User: The target is a DUF2441 domain-containing protein from Bacteroides.

Target sequence: MIQTVNNAIFYHICIYEDYRLRVNQSYNTKGINRTYSKCKKEKQEIESKFEECRLQNYSNLPSRKNCFYVCLEKDVEIWLKELIRHHRYGYQIFKLSCSGFIFWADSYLFSDEDIRNPQKYWNGCSPSDYNCLVEGLFIGDYDVIEDCTHNFRSPM

Starting minibinder: MYTPKEQLKAVLKQIEKYVEYYSEELAEMIKNGKSSEDLEEAIEQSFRNFEFYARDIIELLKEL

Computed backbone of the complex, before any changes:
């Protein structure tokens, strides 16, 4: 379910212009993340339903509102494609050393199509599952190792 | 931890790597006969990424 990690290598794709990560700098996950704060009203309503489910049955898991989203190297290119699918954002991709707590879930379940989706989401998924769009909800400390934007294929 | 000046040097070095990467990607697309629409999308994406780096530089210059 939730895992403790120490200096685990994860990746973060930054697409928001008012948010900067700096190489060779350390950070702690705090406050409301940019994904939540920048999302449209319709998505905020879905986020509220997912958070209500979390608080009722999964309160020990990281909040989608307060986590730092990460992914594995294998998922970077598919995540990049998904993040800029409807709007061509500028982006940077950072390699991180993460120490803290990680929870892996299937982002395909993040919708209001099925009332059971919040509970299915909070059951989690294997980070090695290629049938999911796997997202990591990270809480803890991370060091920005490098800007690796040029190492991943730009989606067309 | 880098100082703002060291961060600026790191960002400038990263821009140089990205320019090299982007130039190679465009050349490969042209060689492979990619459509003008594909090339325009690649150019737009590159411009968006350069805007991202430009904002980073502006913020770092304010910290000097």
């Amino acid at each position: 379910m939730i895992q403790t990690v120490n200096n685990a290598i994860f990746y973060h794709i930054c697409i928001y212009e008012d948010y900067r990560l700096r190489v060779n700098q350390s950070y702690n996950t705090k406050g409301i993340n940019r994904t939540y704060s920048k999302c449209k009203k319709e998505k905020q309503e879905i986020e509220s339903k997912f958070e209500e489910c979390r608080l009722q049955n999964y309160s020990n898991l990281p909040s989608r509102k307060n986590c730092f989203y990460v992914c594995l190297e294998k998922d970077v290119e598919i995540w990049l494609k998904e993040l800029i699918r409807h709007h061509r954002y500028g982006y940077q991709i950072f390699k991180l050393s993460c120490s803290g707590f990680i929870f892996w879930a299937d982002s395909y379940l993040f919708s209001d199509e099925d009332i059971r989706n919040p509970q299915k989401y909070w059951n989690g998924c294997s980070p090695s599952d290629y049938n999911c769009l796997v997202e990591g909800l990270f809480i803890g400390d991370y060091d920005v190792i490098e800007d690796c934007t040029h190492n991943f294929r730009s989606p067309m | 931890m880098y100082t703002p000046k060291e961060q600026l040097k790191a960002v400038l070095k990263q821009i140089e790597k990205y320019v090299e990467y982007y130039s190679e990607e465009l050349a490969e697309m042209i060689k492979n006969g990619k459509s003008s629409e594909d090339l325009e999308e690649a150019i737009e994406q590159s411009f968006r990424n350069f805007e991202f780096y430009a904002r980073d530089i502006i913020e770092l210059l304010k910290e000097l």

Reply: All structures and outcomes here come from computational prediction, with nothing measured in a lab.

User: What does E44D do in the first trial?

Reply: The binder's Glu44, in helix 2, rests against the target's Arg88. With aspartate, the design is predicted to bind better, and the substitution is kept. Asp44 retains the negative charge on a shorter side chain but only grazes Arg88 here, so the contacts don't explain the gain.

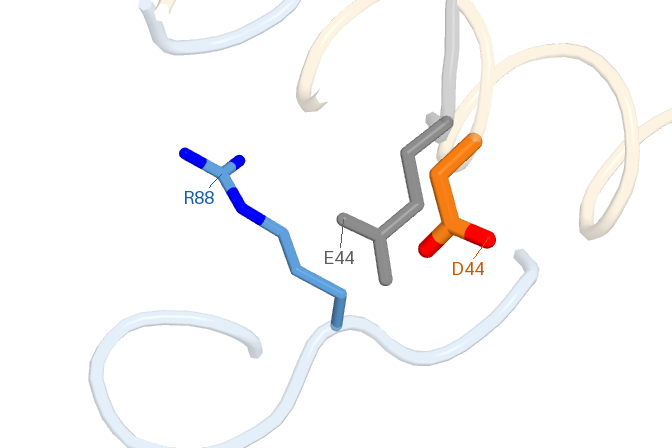
E44D beside the target's Arg88, with the old side chain gray, the new one orange and the target blue. These views use one predicted model apiece and draw its polar contacts as dashes; the discussion ignores those that don't recur across predictions.

User: What about Q14N, Y21F, E25W and D56Q together?

Reply: In binder helix 1, Gln14 hydrogen-bonds to target Asp147 and His150, Tyr21 meets target His150 and the backbone of Phe152 and Ser154, and Glu25 skims target Arg153 and Ser154. In helix 2, Asp56 forms a salt bridge with target Arg20.

The modelled interface improves, and all four carry forward. Phe21 lies against target His150, Phe152 and Arg153, while Trp25 covers target Arg153, Ser154 and Met156. Asn14 still touches Asp147, and Gln56 stays on Arg20 while hydrogen-bonding to target Gln92. Broader aromatic packing may help, though no substitution can be credited alone.

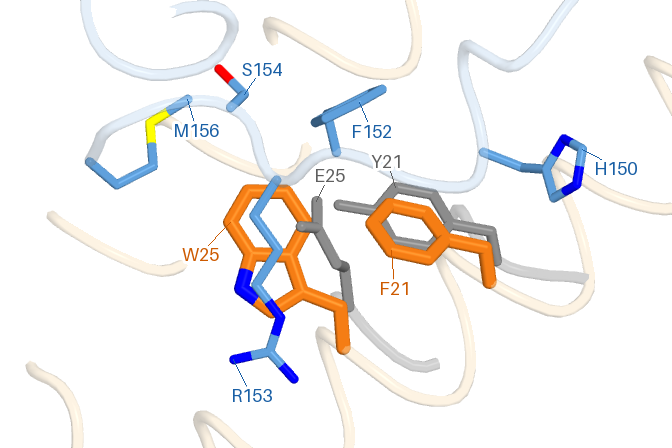
Y21F and E25W with target His150, Phe152, Arg153, Ser154 and Met156.

User: How do A10V, N14F, A42K and D44Q fare?

Reply: On the binder, Ala10 has no steady partner, Asn14 touches target Asp147, Ala42 grazes target Met156, and Asp44 now pairs with target Arg88. Predicted affinity is far lower than for the best design so far, which stands. The variant cannot be placed reliably, so crowding by Phe14 and loss of the salt bridge are only possible causes.

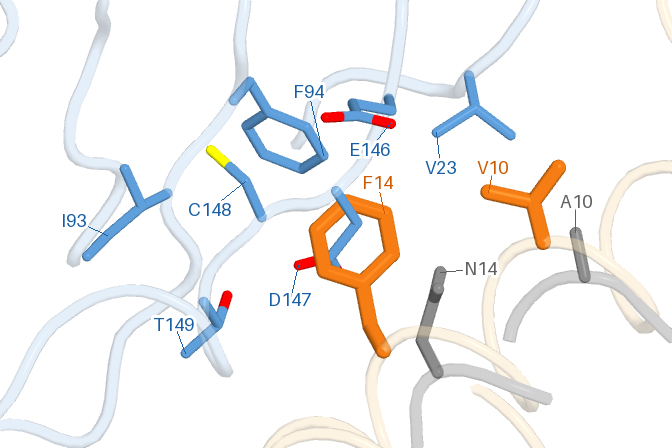
N14F and A10V laid onto the earlier design's pose, near target Val23, Phe94, Asp147 and Thr149.

User: And F21I with E28Y?

Reply: The binder's Phe21 sits against target His150, Phe152 and Arg153, and its Glu28 forms a salt bridge with that arginine. The variant is predicted to bind far worse and is dropped. No dependable pose emerges, but both substitutions remove partners of Arg153, a flat ring and a negative charge, and either could matter.

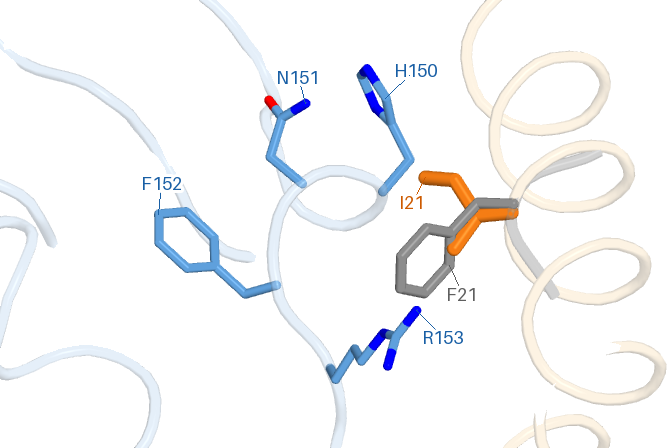
F21I overlaid on the earlier design's pose, with target His150, Asn151, Phe152 and Arg153.

User: What happens with I58L?

Reply: Ile58, in binder helix 2, makes no lasting contact with the target. Predicted affinity is about the same, so isoleucine stays. Leucine finds no partner either, and a similar hydrophobic side chain outside the interface plausibly changes little.

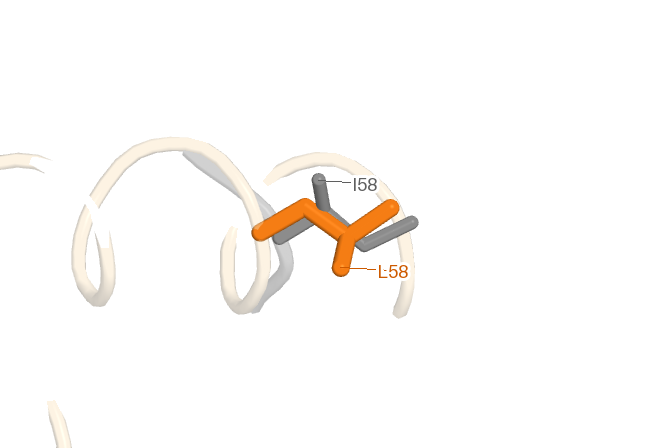
I58L, with no target residue close enough to be drawn.

User: What does E41F do?

Reply: Glu41, in binder helix 2, lightly brushes target Arg88 and Met156. The modelled interface deteriorates sharply, and the substitution is discarded. There is no trustworthy pose to explain why. A bulky ring may fit poorly here, or the acid may offer a useful attraction to Arg88.

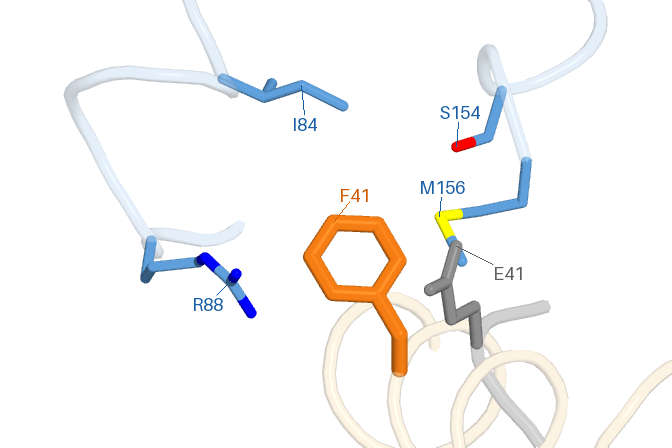
E41F with target Ile84, Arg88, Ser154 and Met156.

User: And Q45I?

Reply: Gln45, in binder helix 2, contacts target Arg88, Tyr91 and Met156 and hydrogen-bonds to the backbone of target Tyr89. The variant is predicted to bind worse, so glutamine remains. Ile45 reaches only Tyr91. Its shorter, branched side chain cannot make the hydrogen bond, which probably contributes to the loss.

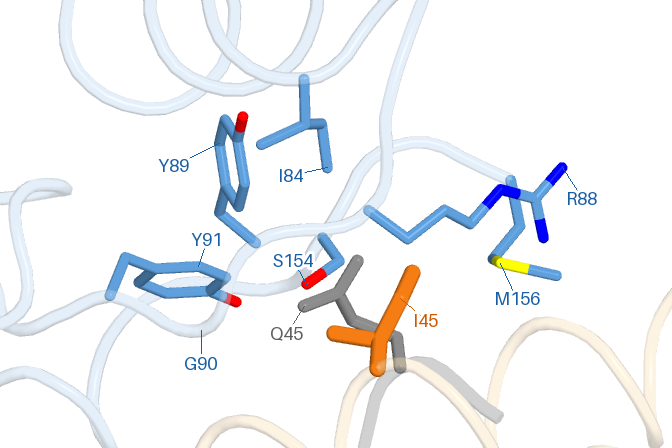
Q45I among target residues including Arg88, Tyr89, Tyr91 and Met156.

User: What comes of A10E and A42V?

Reply: Ala10 in binder helix 1 has no regular target contact, and Ala42 in helix 2 just reaches target Met156. Predicted affinity is higher, making this the best design so far. Glu10 now leans on target Val23, and Val42 packs against Met156. Both larger side chains seem to fill space that alanine leaves open, though their contributions cannot be separated.

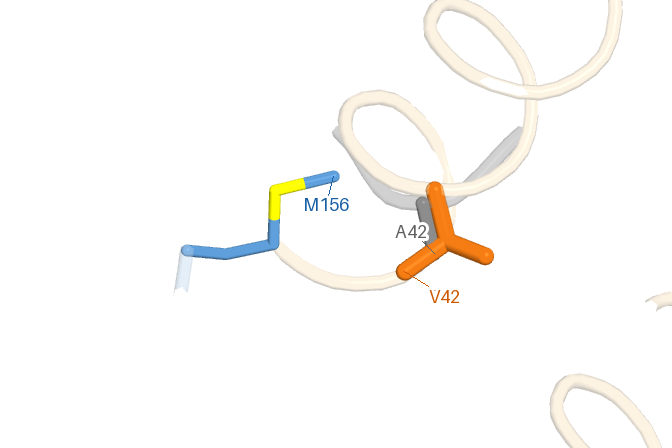
A42V beside target Met156.

User: How about M1K, Y18F, Y53F and Q56N?

Reply: The binder's Met1 skims target Asn24 and Gln25, and its Tyr18 touches target His150. Its Tyr53 lies against target Gln92 and His150 and hydrogen-bonds to Asp147 and Thr149, while its Gln56 touches target Arg20 and bonds to Gln92.

The modelled interface deteriorates, and none is kept. Lys1 and Phe18 make the same contacts as before, but Phe53 loses steady contact and Asn56 retains only Arg20. The missing hydroxyl at 53 and the shorter amide at 56 are therefore the likelier causes.

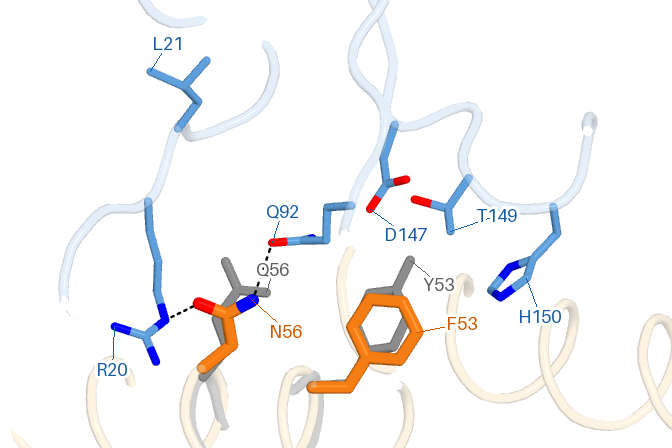
Y53F and Q56N with target Arg20, Gln92, Asp147, Thr149 and His150.

User: What do W25D, Q45F, F52Y and Q56Y do?

Reply: Binder Trp25 rests on target Arg153 and Ser154, Gln45 bonds to target Arg88 and Tyr89, and Gln56 bonds to target Gln92. Binder Phe52, in helix 2, nestles among target Cys14 to Glu17, Arg20, and Gly90 to Gln92.

This combination is predicted to bind far worse and is set aside. Asp25 pairs with Arg153, but Tyr52 keeps only Arg20 and Gln92. Phe45 and Tyr56 still pack against the target, without the glutamines' hydrogen bonds. The new contacts apparently cannot offset these combined losses.

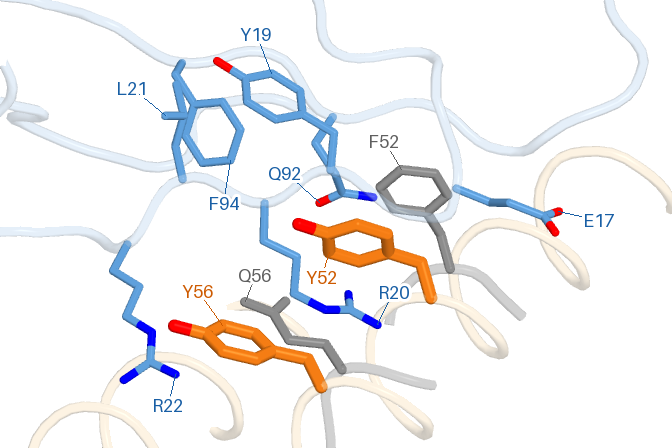
F52Y and Q56Y near target Glu17, Arg20, Arg22 and Gln92.

User: And E28A, E41M, Q45E and F52L?

Reply: On the binder, Glu28 pairs with target Arg153, Glu41 touches target Met156, Gln45 bonds to target Arg88 and Tyr89, and Phe52 spans the target segments around Tyr16 and Tyr91.

Predicted affinity is much lower, so the best design so far is unchanged. Ala28 and Met41 lose contact, Glu45 bonds to Tyr91 instead, and Leu52 touches only target Gly90 and Tyr91. The cost may be spread over several sites.

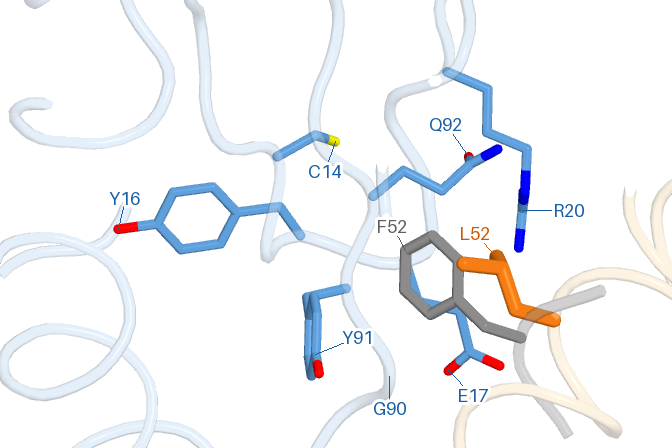
F52L with target Cys14, Tyr16, Glu17, Arg20 and Gly90 to Gln92.

User: What about F52N with R55E?

Reply: Binder Phe52 occupies that same broad patch, and binder Arg55 forms a salt bridge with target Glu17. The pair is predicted to bind about equally well and is not adopted. Asn52 hydrogen-bonds to target Arg20 and Gln92, while Glu55 pairs with Arg20. These polar contacts may compensate for the lost packing, so the ring does not appear indispensable.

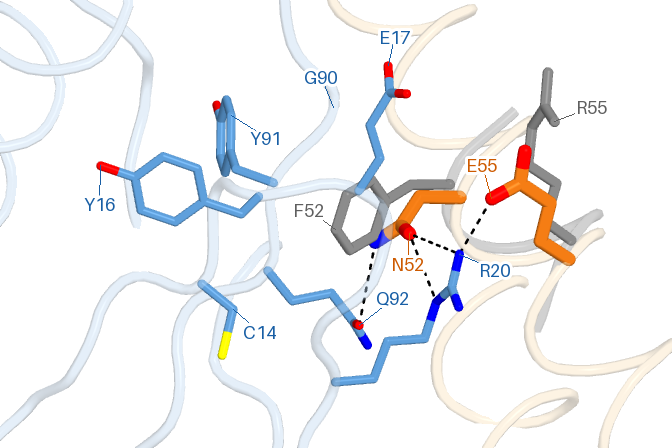
F52N and R55E near target Tyr16, Glu17, Arg20 and Gln92.

User: How does the trial of M1Y, W25D, E59A and E63A go?

Reply: Met1, at the binder's tip, grazes target Asn24 and Gln25, and Trp25 covers target Arg153 and Ser154. In helix 2, Glu59 and Glu63 pair with target Arg20 and Arg22, respectively.

The modelled interface deteriorates greatly, and the set is dropped. Tyr1 touches target Gln25 and Ser26, and Asp25 pairs with Arg153, but neither alanine holds a contact. Losing the glutamates' salt bridges and the tryptophan's surface probably outweighs the additions.

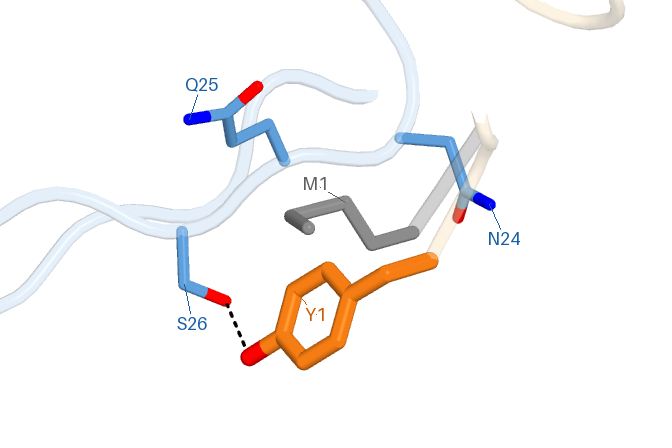
M1Y with target Asn24, Gln25 and Ser26.

User: What follows from E10D, N14P, R48E and E59Y?

Reply: The binder's Glu10, Asn14 and Arg48 lie against the target's Val23, Asp147 and Arg88, respectively, and its Glu59 pairs with target Arg20. Predicted affinity is far lower, and nothing carries forward.

Asp10 loses contact and Pro14 scarcely reaches Asp147. Glu48 touches target Arg88 and Tyr89, while Tyr59 gives up the salt bridge for contact with target Glu17 and Asp18. Proline lacks a backbone amide hydrogen and may also disturb helix 1, though its effect is not isolated.

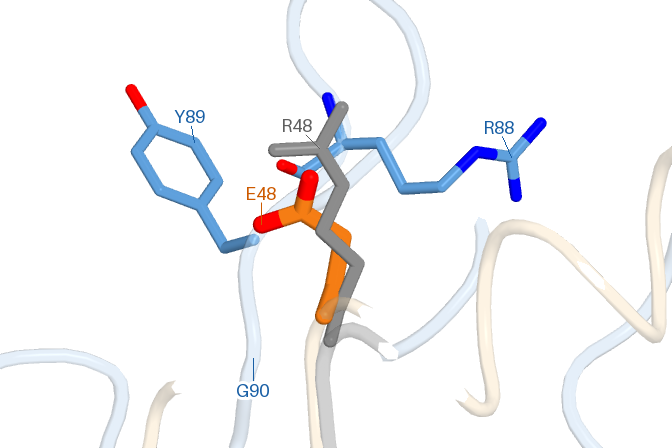
R48E with target Arg88, Tyr89 and Gly90.

User: And Y2H, K17T, F21L and Q56K?

Reply: Tyr2, in the binder's opening loop, touches target Val23 and Asn24. Binder Lys17 and Phe21 both meet target His150, with the ring extending to Phe152 and Arg153, and binder Gln56 contacts target Arg20 and Gln92.

The variant is predicted to bind much worse and is rejected. Its position on the target is uncertain. Possible causes include losing the ring at 21 and placing a positive lysine beside Arg20.

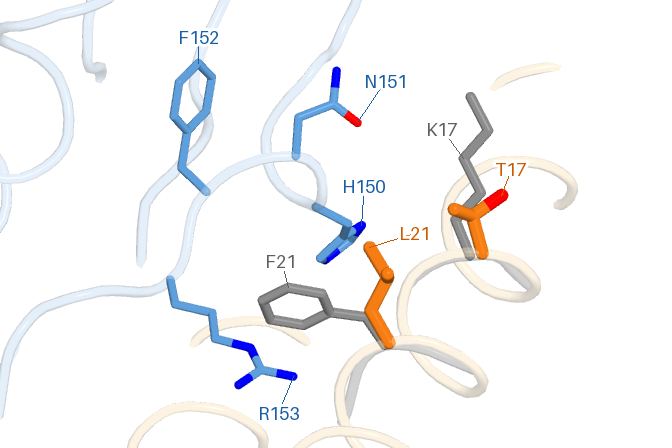
F21L and K17T laid onto the earlier design's pose, beside target His150 to Arg153.

User: What about Q7D, K17S, N49M and Y53H?

Reply: The binder's Gln7 and Asn49 hydrogen-bond to the target backbone at Val23 and Tyr91, respectively. Its Lys17 touches target His150, and its Tyr53 bonds to target Asp147 and Thr149.

The modelled interface deteriorates severely, so these are left out. Asp7 forms salt bridges with target Arg20 and Arg22, and Met49 lies on target Gly90 and Tyr91, but both backbone bonds disappear. Ser17 and His53 hardly reach the target. Added charge pairing seems unable to replace the lost hydrogen bonds and packing.

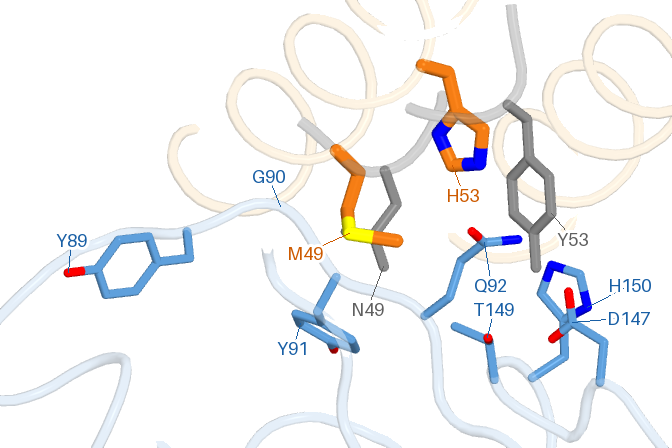
N49M and Y53H near target Gly90, Tyr91, Gln92, Asp147 and Thr149.

User: Which design comes out best overall?

Reply: The one carrying A10E, Q14N, Y21F, E25W, A42V, E44D and D56Q. It is predicted to bind far better than the starting design, and its interface is modelled with confidence.

Final sequence: MYTPKEQLKEVLKNIEKYVEFYSEWLAEMIKNGKSSEDLEEVIDQSFRNFEFYARQIIELLKEL

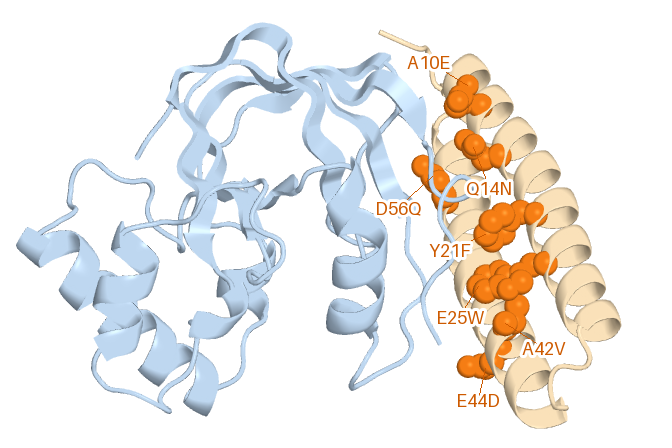
The whole final complex, with the target pale blue, the binder pale orange and side chains that differ from the start as orange spheres.

User: What does this target want from a binder?

Reply: On binder helix 1, the predictions favor aromatic side chains at 21 and 25 against target His150 to Ser154, with an acid at 28 for target Arg153. Glutamate at 10 and, on helix 2, valine at 42 are favored together over alanines, reaching target Val23 and Met156.

They also favor well-placed hydrogen bonds: binder Gln7, Gln45 and Asn49 to the target backbone, Tyr53 to target Asp147, and Gln56 to target Gln92. The binder's Asp44, Glu59 and Glu63 complement the target's Arg88, Arg20 and Arg22. Phenylalanine at 52 packs broadly, although asparagine there with glutamate at 55 does about as well.

The clearest things to avoid are phenylalanine at 41 and isoleucine at 45, each unfavorable alone. With less certainty, because the substitutions come in groups, the predictions also disfavor aliphatic residues at 21, aspartate at 25, proline or phenylalanine at 14, replacing Tyr53, and removing the acids that face the target's arginines.